User: The target is a bacterial phosphopantetheine-binding protein: MIIKDLEKIIQDINMFKGVDTKIILEDETKLREDLNLDSLDLATLTAKIEDLYGIDIFENGFVNTIGEILIKLEK
The starting minibinder is: NNEEEEEEEEEEEGTEEEEEEELENFDFKNEKGNDRIFRILARLFRRRGEVSRRSSRLHARLFRRLSPRLQLRLVRAELKIYRLLRAQ

In silico complex, binder last:
Amino acid sequence: MIIKDLEKIIQDINMFKGVDTKIILEDETKLREDLNLDSLDLATLTAKIEDLYGIDIFENGFVNTIGEILIKLEK
Amino acid sequence: NNEEEEEEEEEEEGTEEEEEEELENFDFKNEKGNDRIFRILARLFRRRGEVSRRSSRLHARLFRRLSPRLQLRLVRAELKIYRLLRAQ
């Protein structure tokens, strides 16, 4: 279910940007290169994740894949 | 025409060093000044080529609609990402 929350968050970011694309995530999906998220998009993503889970995914370093995010959230 | 796209406020720019110093002194425990810090960070990201001017304008419009609590959470995230990119 966590991955579905991530799909929805990224879908919402894309809709804000005028991109109506279905989002299907895999562990190796890259935030910047595959999802085309710029640094402000990444801040939006992490702010929404913190709102839902109380976890700052960048607290201990940069992450760039969905799998890295899932590791931090699956506690 | 496209005048409504210029709703963002234009500010006199400090140097990158001056803007980074302001970020270091910002009190992330209260919600005042969130908009100014957002604009500084967006400008710094643009200088580094991390975001386009269009992206920064779109995000500014979103930012203004957020509650002060969410605004603060967002600028904290932006600062964290900026610092990580600078370190790498």

Expert: Every structure and binding outcome here is a prediction, computed rather than measured.

User: Would ordering Val51Ile/Leu74Tyr give me a better binder?

Expert: No, a worse one is predicted. Binder loop residue 51 keeps target Asp38 and Leu40 but loses Ser39, perhaps fitting less well when enlarged. Tyr74, in helix 4, adds a hydrogen bond to the target's Leu40 backbone without a net benefit. The start remains the working design until a variant beats it.

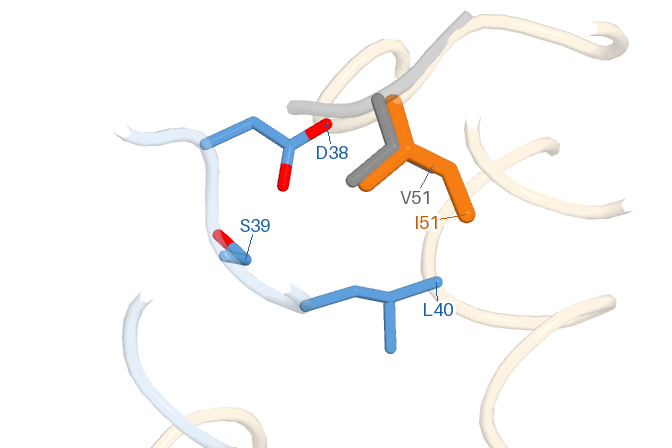
Val51Ile beside target Asp38, Ser39 and Leu40, with the old side chain gray, the new one orange and target residues blue. Here and below, any dashes link polar atoms that lie close in one sampled model; the text follows the consensus of the predictions, so the two can differ.

User: Is Leu74Pro/Ala77Gln bad news for binding?

Expert: Yes, very bad news in the prediction. Both original residues rest against target Ala43, and the variant cannot be placed reliably. Proline probably distorts helix 4, though glutamine may contribute.

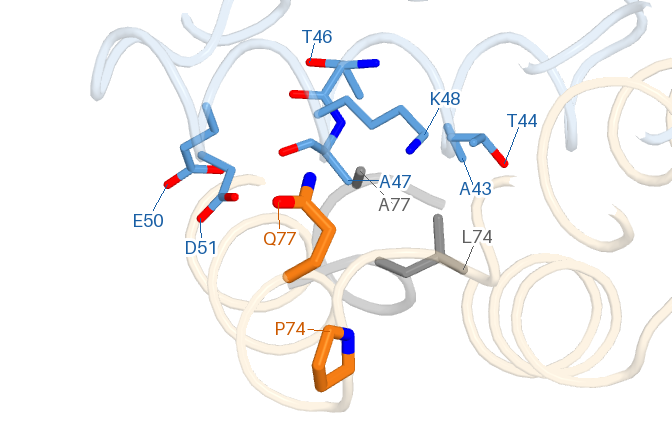
Leu74Pro/Ala77Gln, overlaid on the earlier pose, near target Ala43 and Ala47.

User: Would Leu62Asn/Leu74Tyr disrupt binding?

Expert: No, predicted binding looks undisturbed. Asn62, in helix 3, still meets target Phe16, while residue 74 shifts from target Ala43 to Thr44. Binder Leu58 loses target Phe16 and Lys80 loses target Phe58, at no evident net cost. Neither mutation is kept.

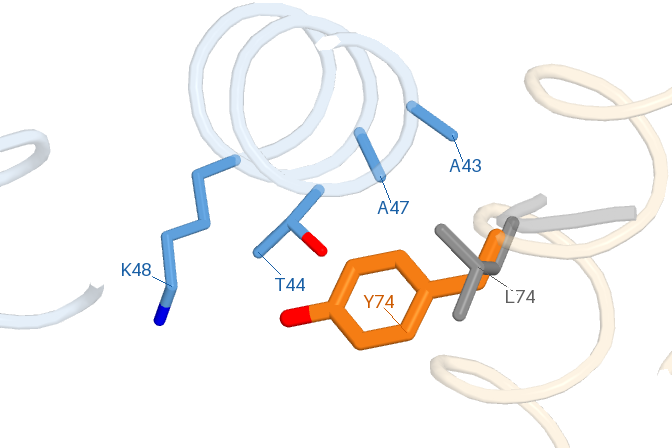
Leu74Tyr near target Ala43 and Thr44.

User: Would Leu74Arg/Lys80Arg give me a better binder?

Expert: Yes, a better one is predicted, and it becomes the working design. Arg74 keeps target Ala43 and adds hydrogen bonds to Thr44 and the Leu40 backbone, which leucine's side chain cannot make. Arg80, also in helix 4, retains target Phe58 and the Asp56 salt bridge while reaching Glu59. Either mutation could be responsible.

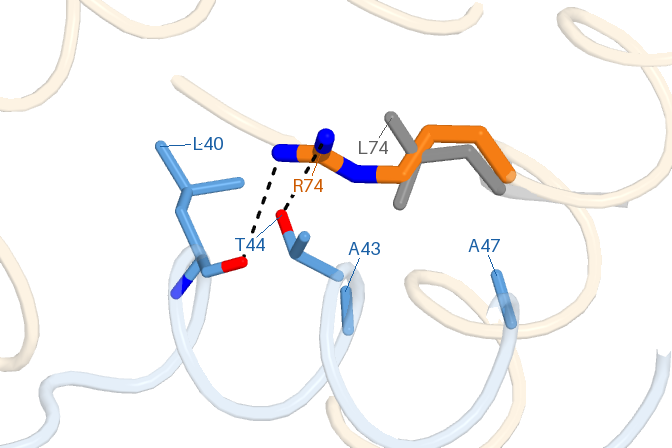
Leu74Arg beside target Leu40, Ala43 and Thr44.

User: Is Phe45Leu/Gln88Ile bad news?

Expert: Yes, binding is predicted to weaken. Leu45, in helix 2, still meets target Ser39 and Leu40, but may cover them less well than the ring. At the binder's end, Ile88 loses glutamine's contact with target Phe62.

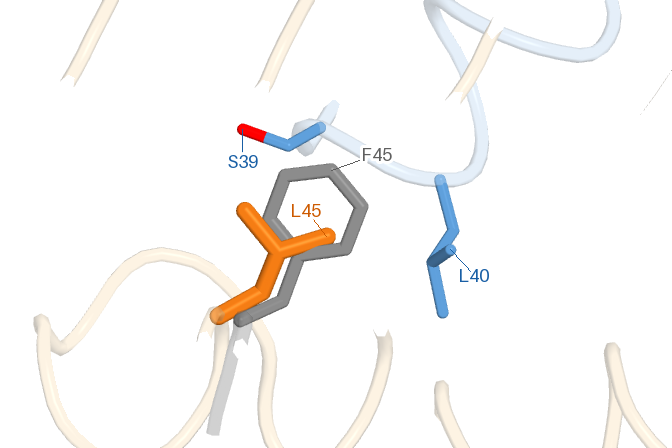
Phe45Leu beside target Ser39 and Leu40.

User: Would Glu4Asp/Ala77Ile disrupt binding?

Expert: No, it enhances predicted binding, and both mutations join the working design. Ile77 extends alanine's contact with target Ala43 to Thr46 and Ala47, plausibly filling space over these small side chains. Binder Arg73 and Arg74 give up some packing but keep their polar bonds. Residue 4 makes no lasting target contact either way, so Ile77 is the likelier cause, though it is not tested alone.

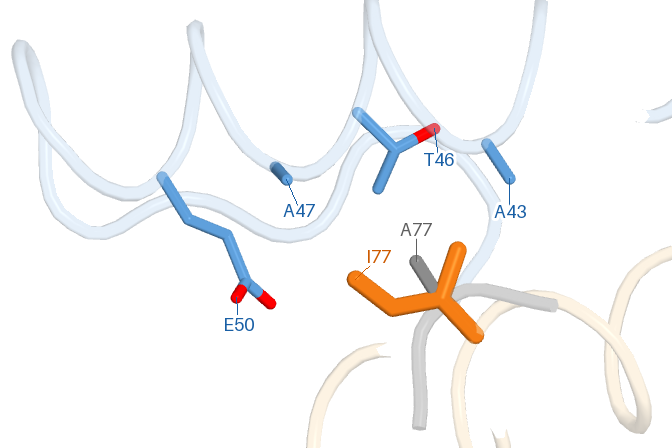
Ala77Ile beside target Ala43, Thr46 and Ala47.

User: Would ordering Asp35Val/Leu62Glu get me a better binder?

Expert: No, the prediction is an equivalent one, so the working design stands. Residue 35, in helix 2, stays off the interface. Glu62 still touches target Phe16, and binder Arg54 gains a hydrogen bond to the target's Lys17 backbone. As with asparagine, position 62 seems to tolerate polarity.

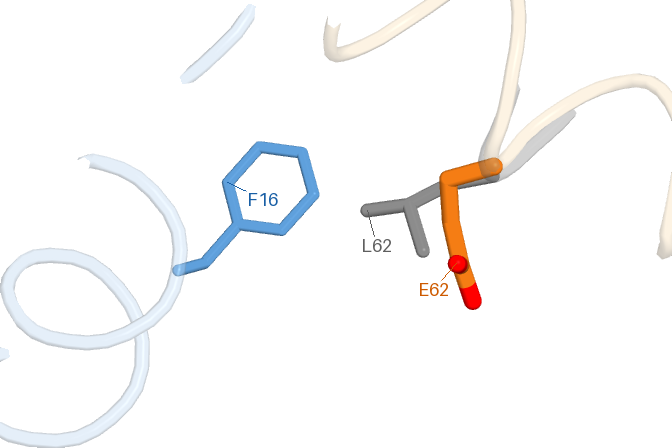
Leu62Glu beside target Phe16.

User: Is Arg74Asn/Leu85Gln bad news?

Expert: Yes, predicted binding falls sharply. Asn74 loses arginine's hydrogen bonds and only grazes target Ala47, probably for lack of reach. Gln85, late in helix 4, keeps target Phe62 and gains a hydrogen bond to Ser39, but puts a polar group against that ring.

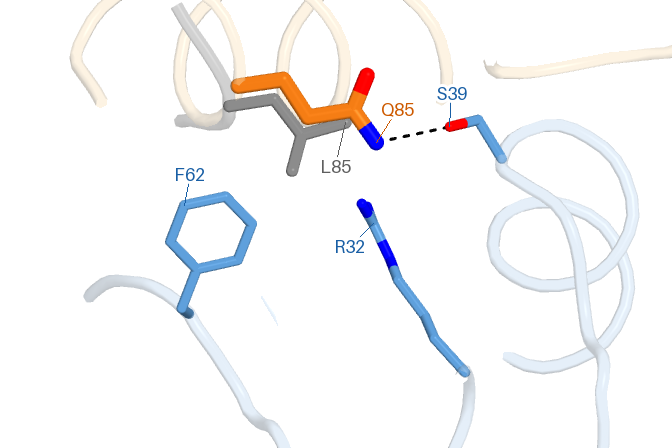
Leu85Gln near target Ser39 and Phe62.

User: Would Glu50Tyr/Val51Glu disrupt binding?

Expert: Yes, severely, according to the prediction. Binder Tyr50 loses the salt bridge to target Arg32, though a backbone hydrogen bond links it to Ser39. Binder Glu51 keeps only Leu40 of valine's partners, and its charge may be unwelcome near target Asp38.

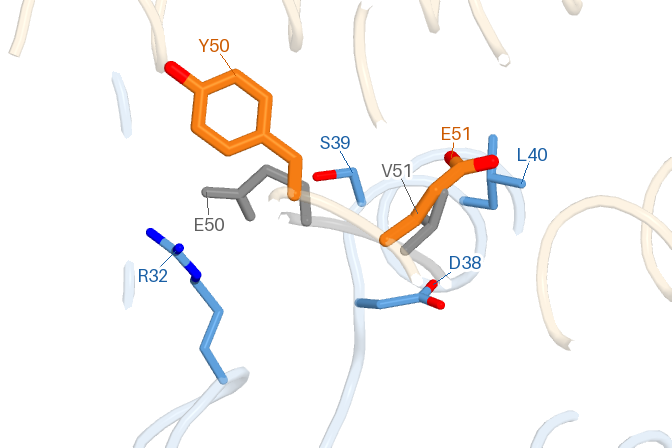
Glu50Tyr/Val51Glu near target Arg32, Asp38, Ser39 and Leu40.

User: Would Leu58His/Arg73Phe make a better binder?

Expert: No, a far worse one is expected. His58, in helix 3, keeps target Phe16 and adds Lys17. Phe73, in helix 4, lies against target Ala47 and Glu50 but cannot replace arginine's salt bridges to Glu50 and Asp51, a likely cost.

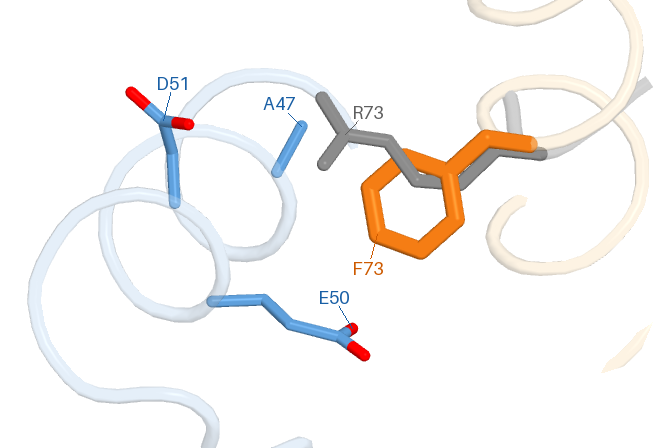
Arg73Phe beside target Ala47, Glu50 and Asp51.

User: Is His59Ile/Arg74Asn bad news?

Expert: Yes, a large loss is predicted. Ile59, in helix 3, keeps target Leu40 but loses histidine's hydrogen bond to Asp41, and Asn74 again merely brushes the target. Binder Leu58 also leaves target Phe16, and new contacts elsewhere do not compensate. Both Asn74 variants fare badly, but neither isolates it.

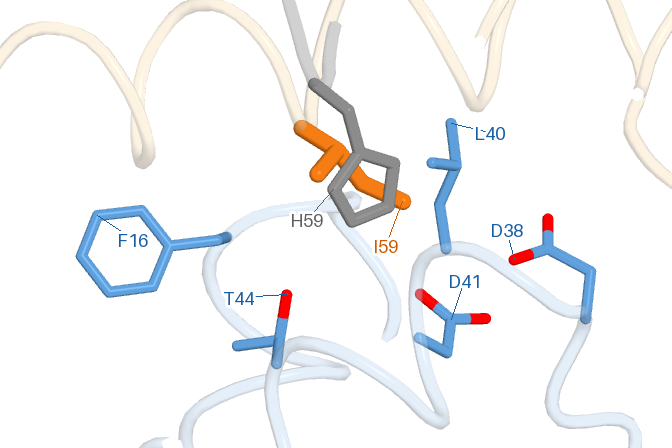
His59Ile near target Leu40 and Asp41.

User: Would Leu62Gly/Arg73Asn disrupt binding?

Expert: Yes, predicted binding is badly disrupted, with no dependable binding arrangement. Glycine removes the side chain facing target Phe16 and may loosen helix 3, while asparagine lacks the charge that paired with target Glu50 and Asp51.

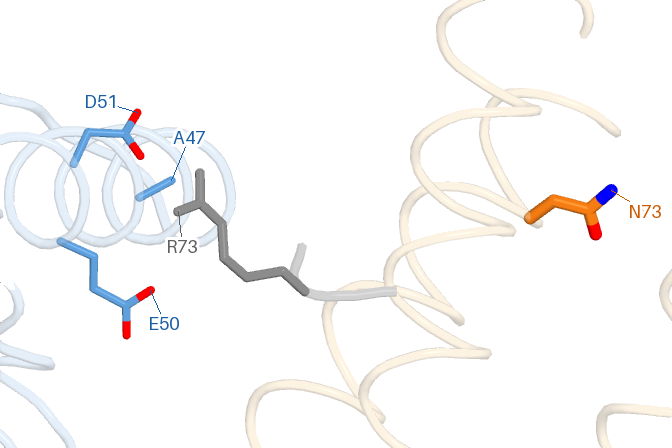
Arg73Asn, overlaid on the earlier pose, near target Glu50 and Asp51.

User: Would ordering Phe45His/His59Phe give me a better binder?

Expert: No, a much worse one is predicted. His45 hydrogen-bonds to target Ser39 but loses Leu40, while binder Glu50 loses its own bond to Ser39. Phe59 meets target Phe16, Leu40 and Asp41 but, like isoleucine, cannot hydrogen-bond to Asp41. Packing alone seems a poor substitute there.

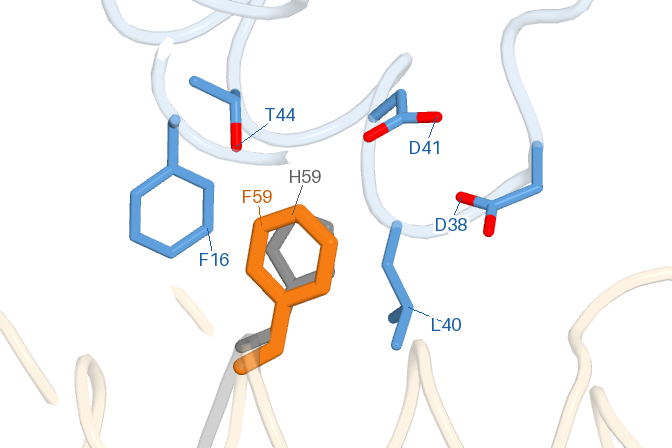
His59Phe beside target Phe16, Leu40 and Asp41.

User: Is Glu50Tyr/Glu78Lys bad news?

Expert: Yes, the modelled loss is large. Binder Tyr50 again forfeits the salt bridge to target Arg32 and only skims Asp38 and Ser39. Lys78, in helix 4, still touches target Leu40, but binder Arg74 loses its bond to that residue's backbone, possibly disturbed by the new positive charge nearby.

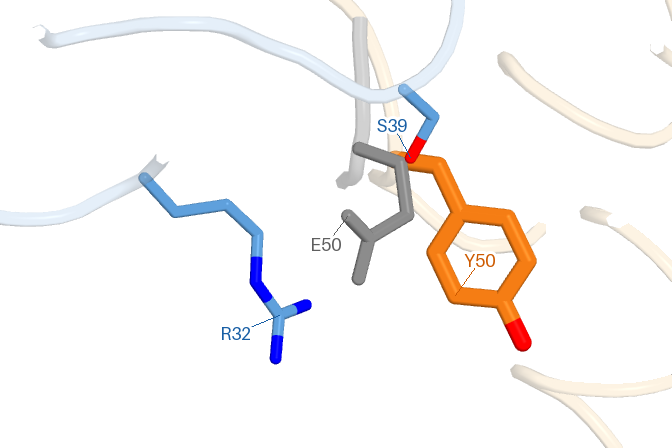
Glu50Tyr near target Arg32 and Ser39.

User: Would Leu58Lys/Ile81Val disrupt binding?

Expert: Yes, weaker binding is predicted. Lys58 still touches target Phe16, although it is less hydrophobic than leucine. Val81, in helix 4, keeps target Phe58 but loses Leu42 and Ala43, suggesting it is too short to fill this spot.

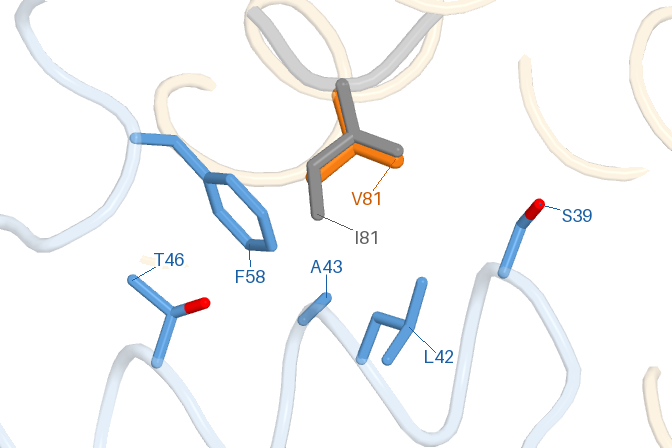
Ile81Val near target Leu42, Ala43 and Phe58.

User: Would Arg74Pro/Ile77Met give me a better binder?

Expert: No, a far worse one is predicted, with its placement unresolved. Proline removes arginine's hydrogen bonding, and flexible methionine replaces the branched side chain over target Ala43, Thr46 and Ala47. Both Pro74 variants behave this way, which points toward helix distortion.

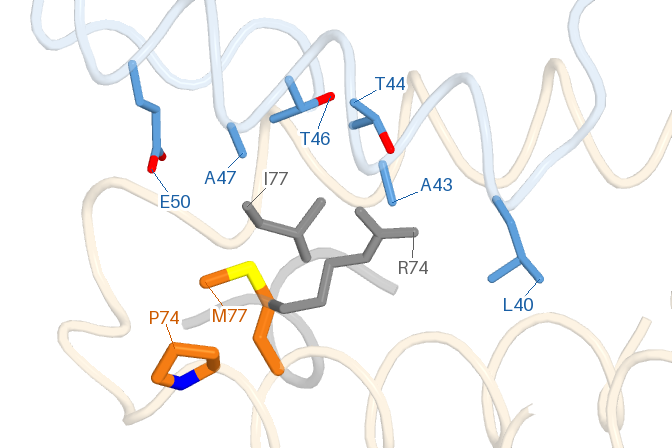
Arg74Pro/Ile77Met, overlaid on the earlier pose, near target Leu40, Ala43 and Ala47.

User: Is Arg73Gly/Leu84Asp bad news?

Expert: Yes, predicted binding drops steeply. Gly73 loses the salt bridges and all lasting target contact. Asp84, in helix 4, keeps target Phe62 but loses Phe58 and Gly61, and binder Leu85 slips off Phe62. A carboxylate probably suits this aromatic patch poorly.

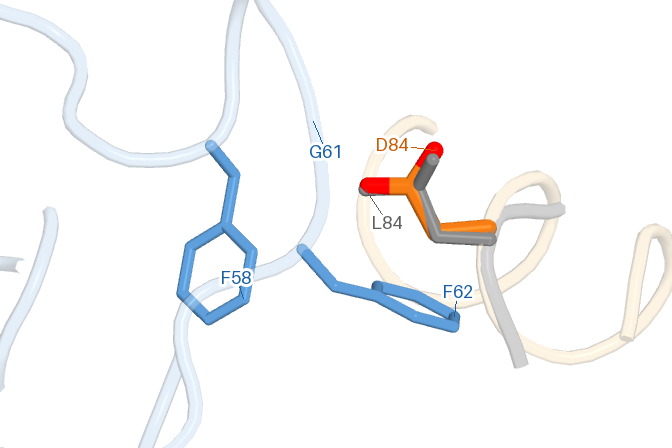
Leu84Asp near target Phe58, Gly61 and Phe62.

User: Would Phe45Tyr/Arg73Lys disrupt binding?

Expert: Yes, even this conservative pair lowers predicted binding. Tyr45 keeps target Ser39 and Leu40, so its contacts explain no loss. Lys73 retains the salt bridge to target Asp51 but only touches Glu50 and loses Ala47. Arginine's broader charged group may span these acids better.

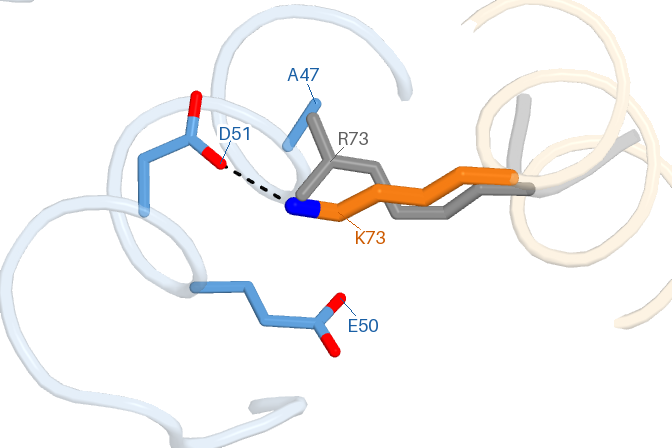
Arg73Lys near target Ala47, Glu50 and Asp51.

User: Which design comes out best, and what does this target want?

Expert: The best carries Glu4Asp/Leu74Arg/Ala77Ile/Lys80Arg and is predicted to bind far better than the start, with a confidently modelled interface.

Its sequence is: NNEDEEEEEEEEEGTEEEEEEELENFDFKNEKGNDRIFRILARLFRRRGEVSRRSSRLHARLFRRLSPRLQLRRVRIELRIYRLLRAQ

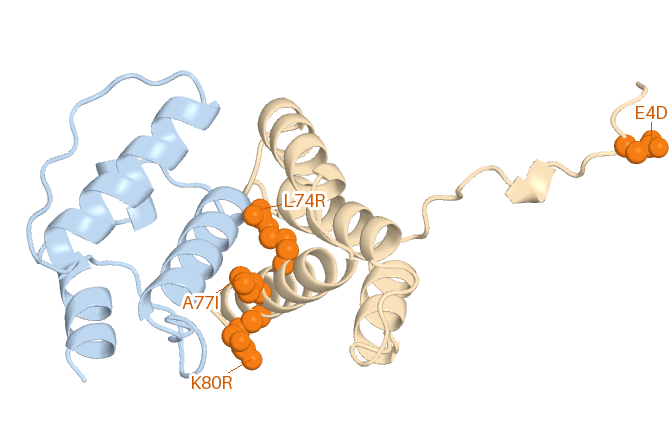
The final complex, with the target pale blue, the binder pale orange and side chains that differ from the start as orange spheres.

Because mutations come in pairs, single-position preferences are inferences. Along binder helix 4, the predictions favor hydrophobic packing flanked by arginines. Ile77 covers target Ala43, Thr46 and Ala47, while Ile81, Leu84 and Leu85 cover the patch around target Leu42, Phe58 and Phe62. Arg73 pairs with target Glu50 and Asp51, Arg80 pairs with Asp56, and Arg74 hydrogen-bonds to Thr44 and the Leu40 backbone.

Around target residues 38 to 41, they favor keeping binder Phe45, Val51 and Glu78 against Leu40, with Ser55 bonding to Asp38 and His59 to Asp41. Binder Glu50 supplies the negative charge for target Arg32. Beside target Phe16, Leu58 is best retained, while position 62 accepts asparagine or glutamate.

The predictions disfavor proline or glycine in the contacting helices, shorter side chains at 74 or 81, aspartate at 84, and trading the polar partners at binder positions 50, 59 and 73 for packing alone.